Designing a minibinder for a Sordariomycetes AB hydrolase-1 domain-containing protein

The target is an AB hydrolase-1 domain-containing protein from Sordariomycetes.

Target sequence: MPFLDVRGKKLFYARVDAETEPKTSDPVLVFIHGLGSSHSFYIPVMHSLAAAGYSSVALDVYGSGQSELSPGVEAPTFETIASDVEELLKGLKIPSENVVAAGHSMGGIIVPILASKCRLRGAVLIGPVLPKPAMADIFNARIETVKKDGMEPMAKTIPFAATGSKATLTHKAFIRTLLLSQKPDGYNALCQAIAKAELPVYSNLKCPVLVLAGEEDKTSPVPDAHKIINEWGCDGSAKSIHVLPGVGHWHCIEAPEEVGAKIEEFISNLS

Starting binder: GRFTLEELKDFVRAYFDDNGIDFVSMSLVENLLRILFNKYDKDNDGDLSEEEAEELFDEFLDHIEMMLTF

Modelled complex:
């Protein structure tokens, strides 16, 4: 069973091994999904990387997917989620210095926290959220919507509002199904974490970084992606940004091949 | 005049209808509007002055895109 007991939680993870024999020095990717999502967001990218010879792991963040809330465990924060990832890696015997941590959306808040806690081989930020004071009002309203109406308001709205011009109806249908699969209490616990999010201190982070921005991403727009990469504390030659044409906020669903190719390019140049 | 929460909801619904935006759950929009209404109804008397309503809509427009896309 792909579960690990982590800090009183039963966390689900998916693992995709490289299709060719990996070198022991090859990085392992660890994927951290966004709000209203799960490891399923990453499946196409994980298999693209496996075909390129790279192993990867994607967890369901505590409160999402198959990582259900546990009685008697405190509500998630981005700090506790970063600690969960750190403990997952220890349990899987993956040294953090071999890890490229990739985070989408709210996962783009979590990866910087993880990078401050341990030495990573690199970081990938996919449509990373830049925390803003307005998020408190927005996510307090979201929590009330979920309490009253469940997940249907998001499942109706987000697949059409958040995707780019090239997203297919199949992509939108998958996003709708993924949102409807969320347990409301877990979703709201993560909304609470977003409402309280603090701005990471990017300038302290020294590992190489790739930022993947969606050209049409209205949640994590290109200027915010530039702000994050400009503040990141590593040398400029270790930073890169790529803008995905026609892509909105659901990058790995909307353009899995281009996301996979850019991540592969990044990790092949590490070292 | 003076603007109640229900009048502001009606205005925003009409805006979405007039622009052919039918994929949006009005539950999301109205809950944001309610949160902002309570913030700007400084006297807690159930309506806003014209100035308060203008301030509310400025903030609403700043927030609504993220509310619908995040």
């Amino acid at each position: 069973m792909p579960f690990l007991d982590v800090r009183g939680k039963k966390l689900f993870y998916a693992r995709v091994d490289a299709e060719t024999e990996p070198k022991t020095s090859d990085p392992v990717l660890v994927f951290i999904h966004g709000l209203g999502s799960s490891h399923s967001f990453y499946i196409p990218v994980m298999h693209s990387l496996a075909a390129a010879g790279y192993s990867s792991v994607a967890l369901d963040v505590y409160g999402s997917g198959q990582s259900e809330l546990s009685p008697g465990v405190e509500a998630p924060t981005f700090e506790t989620i970063a600690s969960d990832v750190e403990e997952l890696l220890k349990g899987l015997k993956i040294p953090s210095e071999n890890v490229v941590a990739a985070g989408h959306s709210m996962g783009g808040i979590i990866v910087p926290i993880l990078a401050s806690k341990c030495r990573l081989r690199g970081a990938v930020l996919i449509g990373p959220v830049l925390p803003k004071p307005a998020m408190a009002d927005i996510f307090n309203a979201r929590i009330e919507t979920v309490k009253k109406d469940g997940m249907e308001p998001m499942a109706k709205t987000i697949p059409f509002a958040a995707t780019g011009s090239k997203a297919t109806l199949t992509h939108k249908a998958f996003i709708r199904t993924l949102l409807l699969s969320q347990k409301p209490d877990g979703y709201n616990a993560l909304c609470q974490a977003i409402a309280k999010a603090e701005l990471p201190v990017y300038s302290n982070l020294k590992c190489p970084v790739l930022v993947l921005a969606g050209e049409e991403d209205k949640t994590s727009p290109v200027p915010d992606a530039h702000k994050i990469i400009n503040e990141w504390g590593c040398d400029g030659s270790a930073k890169s940004i790529h803008v995905l044409p026609g892509v909105g906020h659901w990058h790995c669903i909307e353009a899995p091949e281009e996301v996979g190719a850019k991540i592969e390019e990044f990790i092949s140049n590490l070292s | 005049g003076r603007f109640t929460l229900e009048e502001l909801k009606d205005f925003v619904r009409a805006y979405f209808d007039d622009n052919g935006i039918d994929f949006v759950s009005m539950s999301l929009v109205e809950n944001l509007l309610r949160i902002l209404f309570n913030k700007y109804d400084k006297d807690n008397d159930g309506d806003l002055s014209e100035e308060e309503a203008e301030e509310l809509f400025d903030e609403f427009l700043d927030h609504i895109e993220m509310m619908l896309t995040f």

Every structure and outcome described here comes from a model's prediction, and none is an experimental measurement.

If the starting binder takes on Glu65Gln, Leu68Phe and Phe70Leu, its engagement with the target will likely be severely impaired. Phe70, the binder's C-terminal residue, rests in a largely nonpolar pocket formed by the target's Leu35, Val129, Phe139, Ile194 and Thr219. Leucine no longer reaches target Leu35 or Ile194, although its backbone gains hydrogen bonds to Arg142 and Thr219. In the binder's third helix, Gln65 only grazes target Lys218, against which the glutamate sat, while Phe68 keeps the contact with target Thr157. An underfilled pocket is a plausible cause, but the swaps are not tested separately. The starting design remains the template, the best design so far and the basis for the next variant.

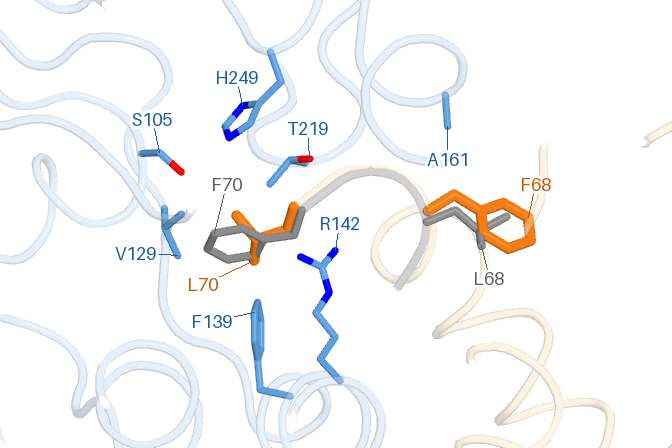
Phe70Leu and Leu68Phe are shown with target residues including Val129, Phe139, Ala161 and Thr219, with old side chains in gray, new ones in orange and the target's residues in blue. Throughout, dashed lines are the polar contacts of just the one model drawn; the discussion ignores those that don't recur across predictions.

The combination of Leu36Ala, Glu59Tyr and Phe70Gln appears strongly detrimental to predicted binding. Ala36, in the second helix, gives up a marginal contact with target Asp137. Tyr59, in the third, replaces a like-charge approach to that aspartate with packing and a hydrogen bond, which looks favorable in itself. Gln70 hydrogen-bonds to target Ser105 and makes the same backbone bonds as Leu70, but loses target Leu35, Val129 and Ile194. Both variants that remove Phe70 also loosen the binder's hold on target Pro153 and Thr157. Neither isolates position 70, but together they suggest that polar bonds cannot replace an aromatic ring filling this pocket. The template is unchanged.

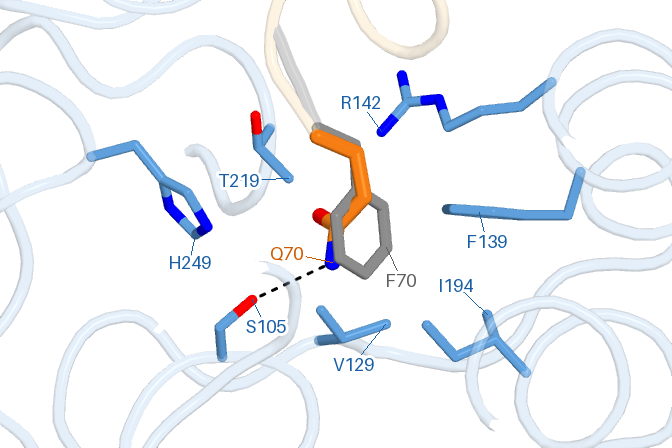
Phe70Gln is shown with target Ser105, Val129, Phe139, Arg142, Ile194 and Thr219.

The Leu32Tyr variant gives a predicted gain in affinity. Leu32, in the second helix, only brushes target Ala141, whereas tyrosine lies against Asp137, Ile138 and Ala141. The broad ring probably covers a stretch of target helix that leucine leaves exposed. Binder Phe70 also picks up target Met135 and backbone hydrogen bonds to Arg142 and Thr219, while binder Ser27 and Leu28 leave target Pro153, and binder His63 leaves Ile138. This variant becomes the template.

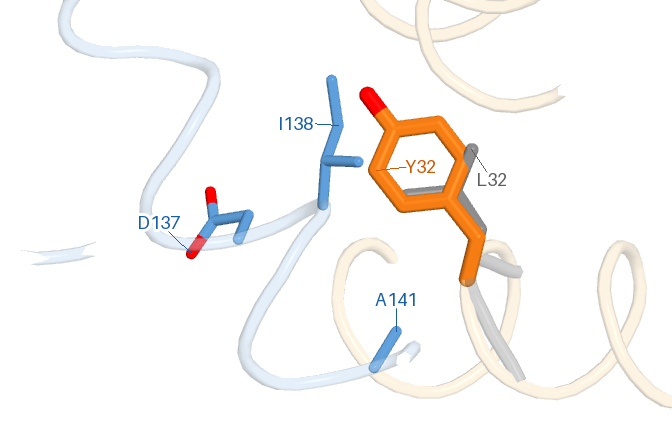
Leu32Tyr is shown with target Asp137, Ile138 and Ala141.

If the template takes on Met66Ile, its engagement with the target will likely be preserved. This third-helix position trades target Met135 for Ile138, one nonpolar partner for another. Elsewhere, binder Leu28 gains contact with target Arg142 as Phe70 loses its backbone bond to that residue. The exchanges seem to balance, and the swap is not carried forward.

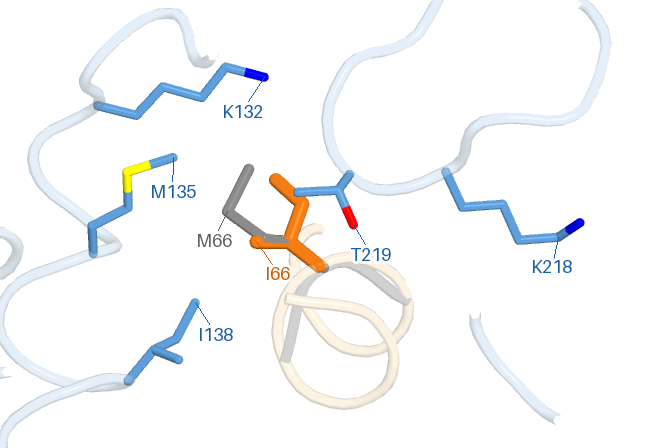
Met66Ile is shown with target Lys132, Met135, Ile138, Lys218 and Thr219.

Val24Ala appears inconsequential for predicted binding. In the loop before the second helix, valine leans on target Thr157, while alanine meets Lys156 instead. Binder Phe23 loses target Phe160 and Ala161, and Ser25 loses Pro153. In return, binder Ser25 adds a hydrogen bond to target Thr157, and Leu28 reaches Arg142 and Met154. This edge of the interface can apparently resettle at little cost. The template keeps Val24.

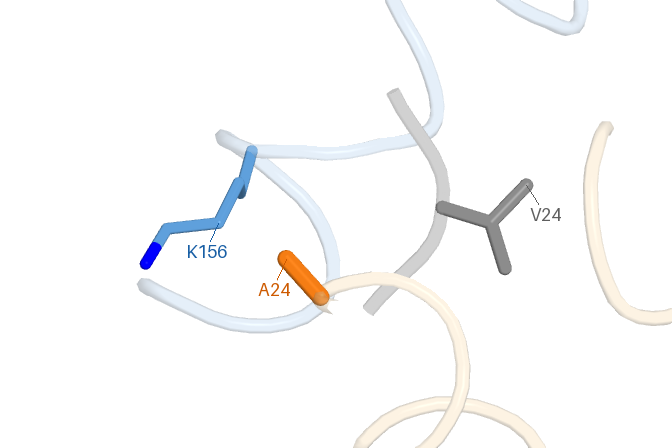
Val24Ala is shown beside target Lys156, with the old binder laid onto the new pose.

The Leu36Phe variant gives a predicted loss of affinity. Phenylalanine only skims target Asp137, just as leucine does, so the added bulk buys no new contact. Meanwhile binder Tyr32, one helical turn away, loses its packing on Asp137, and Phe70 loses its backbone bond to target Thr219. The new ring may disturb the seating of Tyr32. The template keeps Leu36.

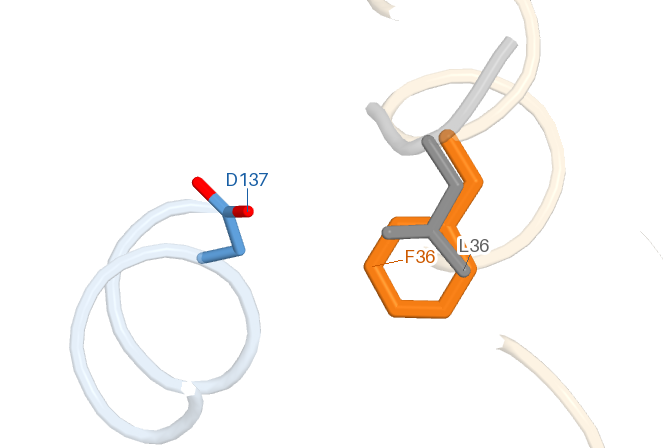
Leu36Phe is shown with target Asp137.

If the template takes on Ser25Ala, Asn31Asp and His63Asn, its engagement with the target will likely be enhanced. Asp31, in the second helix, keeps the asparagine's hydrogen bond to target Thr145, packs against that residue and forms a salt bridge with Lys148, though it also sits near the like charge of Asp149. Ala25 retains the loop's contact with target Pro153 and its backbone bond to Thr157, which needs no serine hydroxyl. Asn63, in the third helix, only grazes target Ala134 and Ile138, where histidine rested on Ala134. Binder Leu28 gains target Arg142, and Phe70 loses its backbone bond there. The salt bridge is the most obvious explanation, but no variant separates its effect from the rest. All three swaps enter the template.

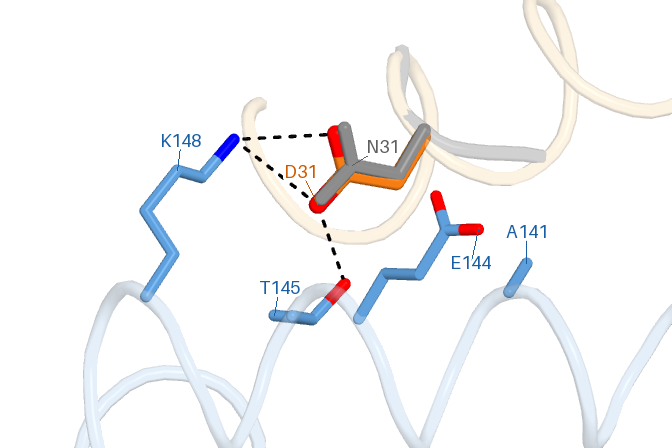
Asn31Asp is shown with target Ala141, Glu144, Thr145 and Lys148.

Together, Leu8Ala, Met66Ile and Met67Leu appear inconsequential for predicted binding. Position 8, in the first helix, has no lasting contact with the target as either residue. Ile66 moves from target Lys132 and Met135 to Ile138, while Leu67 lets go of Ile138 but keeps its backbone hydrogen bond to Arg142. Binder Ile35 gains target Asn140, and Leu28 loses Thr145. Ile138 thus stays covered, which may explain the even result. None of these swaps is kept.

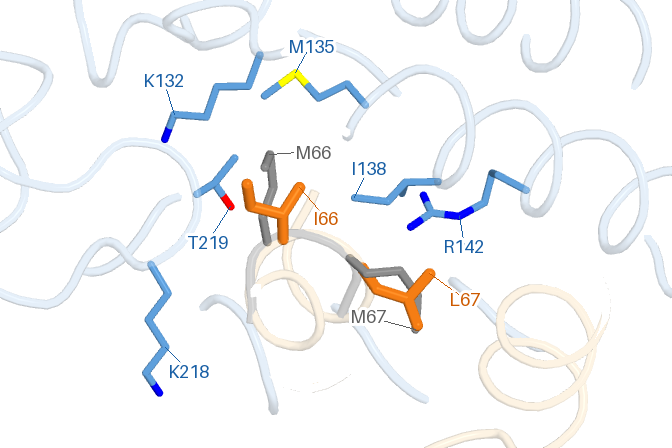
Met66Ile and Met67Leu are shown with target Lys132, Met135, Ile138, Arg142, Lys218 and Thr219.

The variant with Ile35Val, Ile64Val and Met66Ile is predicted to match the template in affinity. Binder Val35, in the second helix, reaches target Asp137 and Ala141 as isoleucine does, so the extra carbon seems dispensable. Position 64, in the third helix, makes no sustained target contact before or after. Ile66 keeps target Met135 and exchanges Lys132 for Ile138, again suggesting that either nonpolar side chain serves here. The template stands.

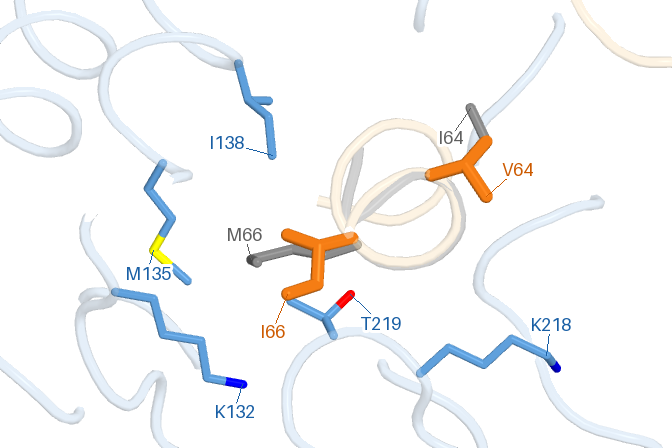
Met66Ile and Ile64Val are shown with target Lys132, Met135, Ile138, Lys218 and Thr219.

If the template takes on Leu61Phe, its engagement with the target will likely be preserved. Although this position is in the third helix, neither side chain makes a stable contact with the target, so the ring presumably has nothing to add to the interface. Leu61 stays.

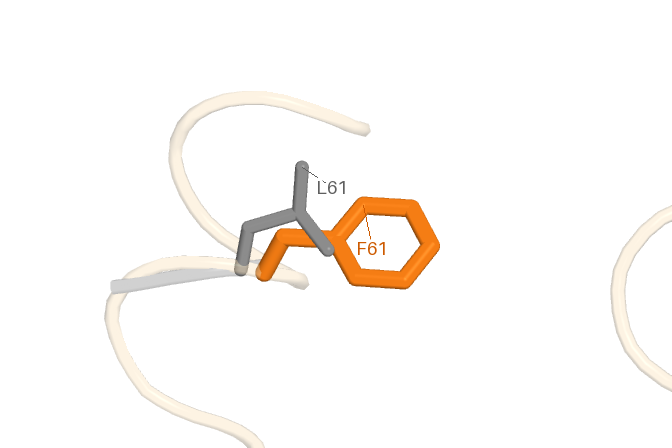
Leu61Phe is shown with no target residue close enough to be drawn.

Asp45Ser appears to make little difference to predicted binding. The residue lies in the loop between the second and third helices, and neither aspartate nor serine engages the target. The lost charge is probably too remote to matter, and the template keeps Asp45.

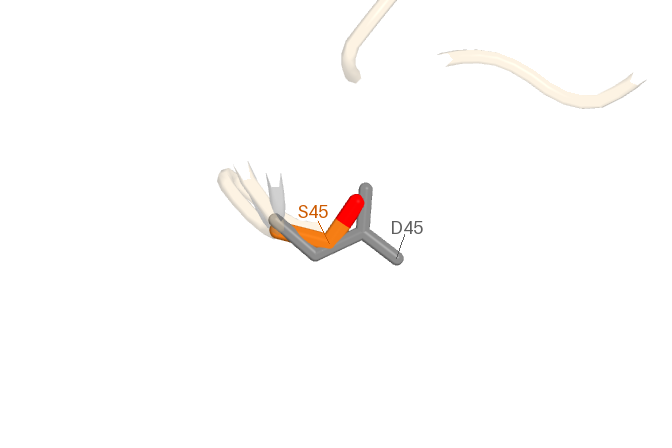
Asp45Ser is shown with no target residue near enough to appear.

The Met67Leu variant gives predicted affinity on a par with the template. Made alone, the swap preserves both the packing on target Ile138 and the backbone hydrogen bond to Arg142, although binder Leu28 slips off target Thr145. Leucine is similar to methionine in size and hydrophobicity, which likely explains the tolerance. The swap is not adopted.

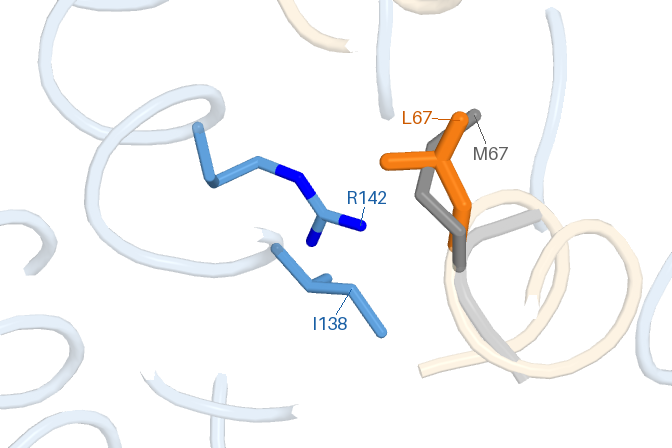
Met67Leu is shown with target Ile138 and Arg142.

If the template takes on Ile21Met, Ile35Val and Met67Leu, its engagement with the target will likely stay about the same. Binder loop position 21 has no regular target partner either way, and Val35 still meets target Asp137 and Ala141. Leu67 keeps its backbone bond to target Arg142 but loses Ile138, and binder Leu28 again leaves target Thr145. These small packing losses appear tolerable, perhaps because binder Tyr32 also covers Ile138. The template is unchanged.

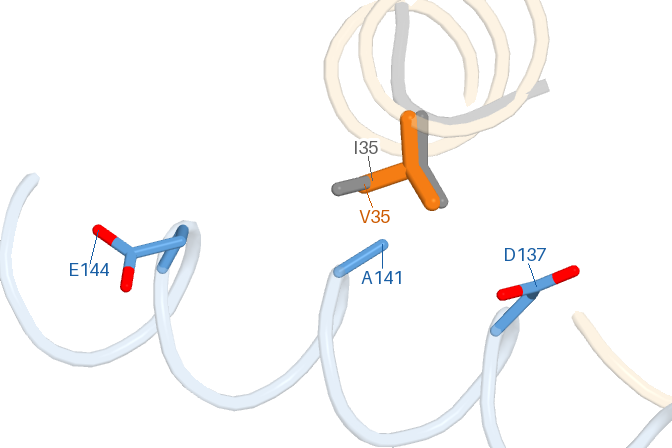
Ile35Val is shown with target Asp137, Ala141 and Glu144.

The combination of Leu8Ala, Ile35Val and Met67Leu appears neutral for predicted binding. Ala8, like the leucine it replaces, stays out of the interface, and Val35 holds target Asp137 and Ala141. Leu67 once more keeps the bond to target Arg142 without packing on Ile138, and binder Leu28 loses target Thr145. The result again suggests some latitude at binder positions 35 and 67, and no swap is carried forward.

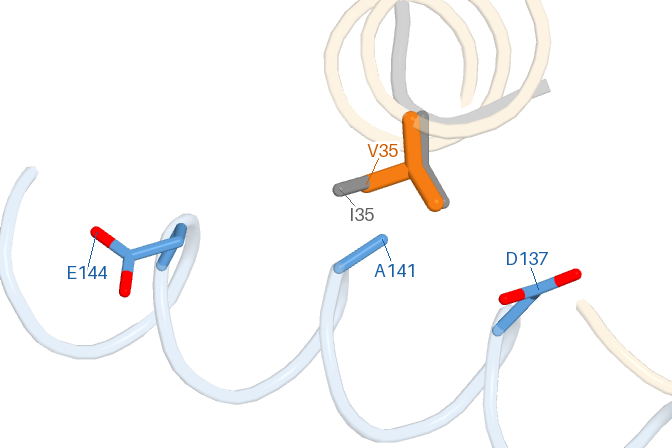
Ile35Val is shown beside target Asp137, Ala141 and Glu144.

The best design overall carries Ser25Ala, Asn31Asp, Leu32Tyr and His63Asn. It is predicted to bind far better than the starting design, and its interface is modelled with confidence.

Final binder: GRFTLEELKDFVRAYFDDNGIDFVAMSLVEDYLRILFNKYDKDNDGDLSEEEAEELFDEFLDNIEMMLTF

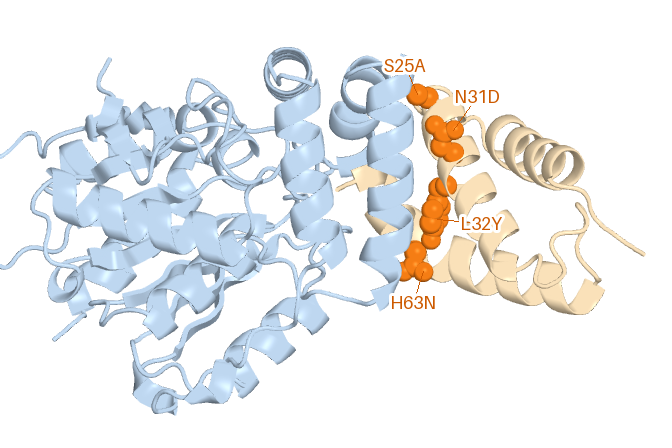
The whole final complex is shown with the target in pale blue, the binder in pale orange and the side chains that differ from the start as orange spheres.

For this target, the predictions favor a large aromatic side chain at binder position 70, filling the pocket of target Leu35, Val129, Met135, Phe139, Ile194 and Thr219. They favor tyrosine at position 32, across target Asp137, Ile138 and Ala141, the only gain traced to a single swap. Aspartate at 31, facing target Thr145 and Lys148, is supported in company with Ala25 and Asn63. Medium nonpolar side chains suit binder positions 35, 66 and 67, and position 24 accepts valine or alanine.

The modelled interface also draws on binder residues that are never varied: Phe23 on target Phe160 and Ala161, Leu28 on Arg142, Thr145 and Thr157, Ser27 bonded to Asp149, Lys39 paired with Asp137, and Thr69 bonded to Thr219. The predictions argue against phenylalanine at binder position 36 and, with the caveat of accompanying swaps, against a smaller or polar residue at 70. The swaps tried away from the interface, at 8, 21, 45, 61 and 64, bring no predicted benefit.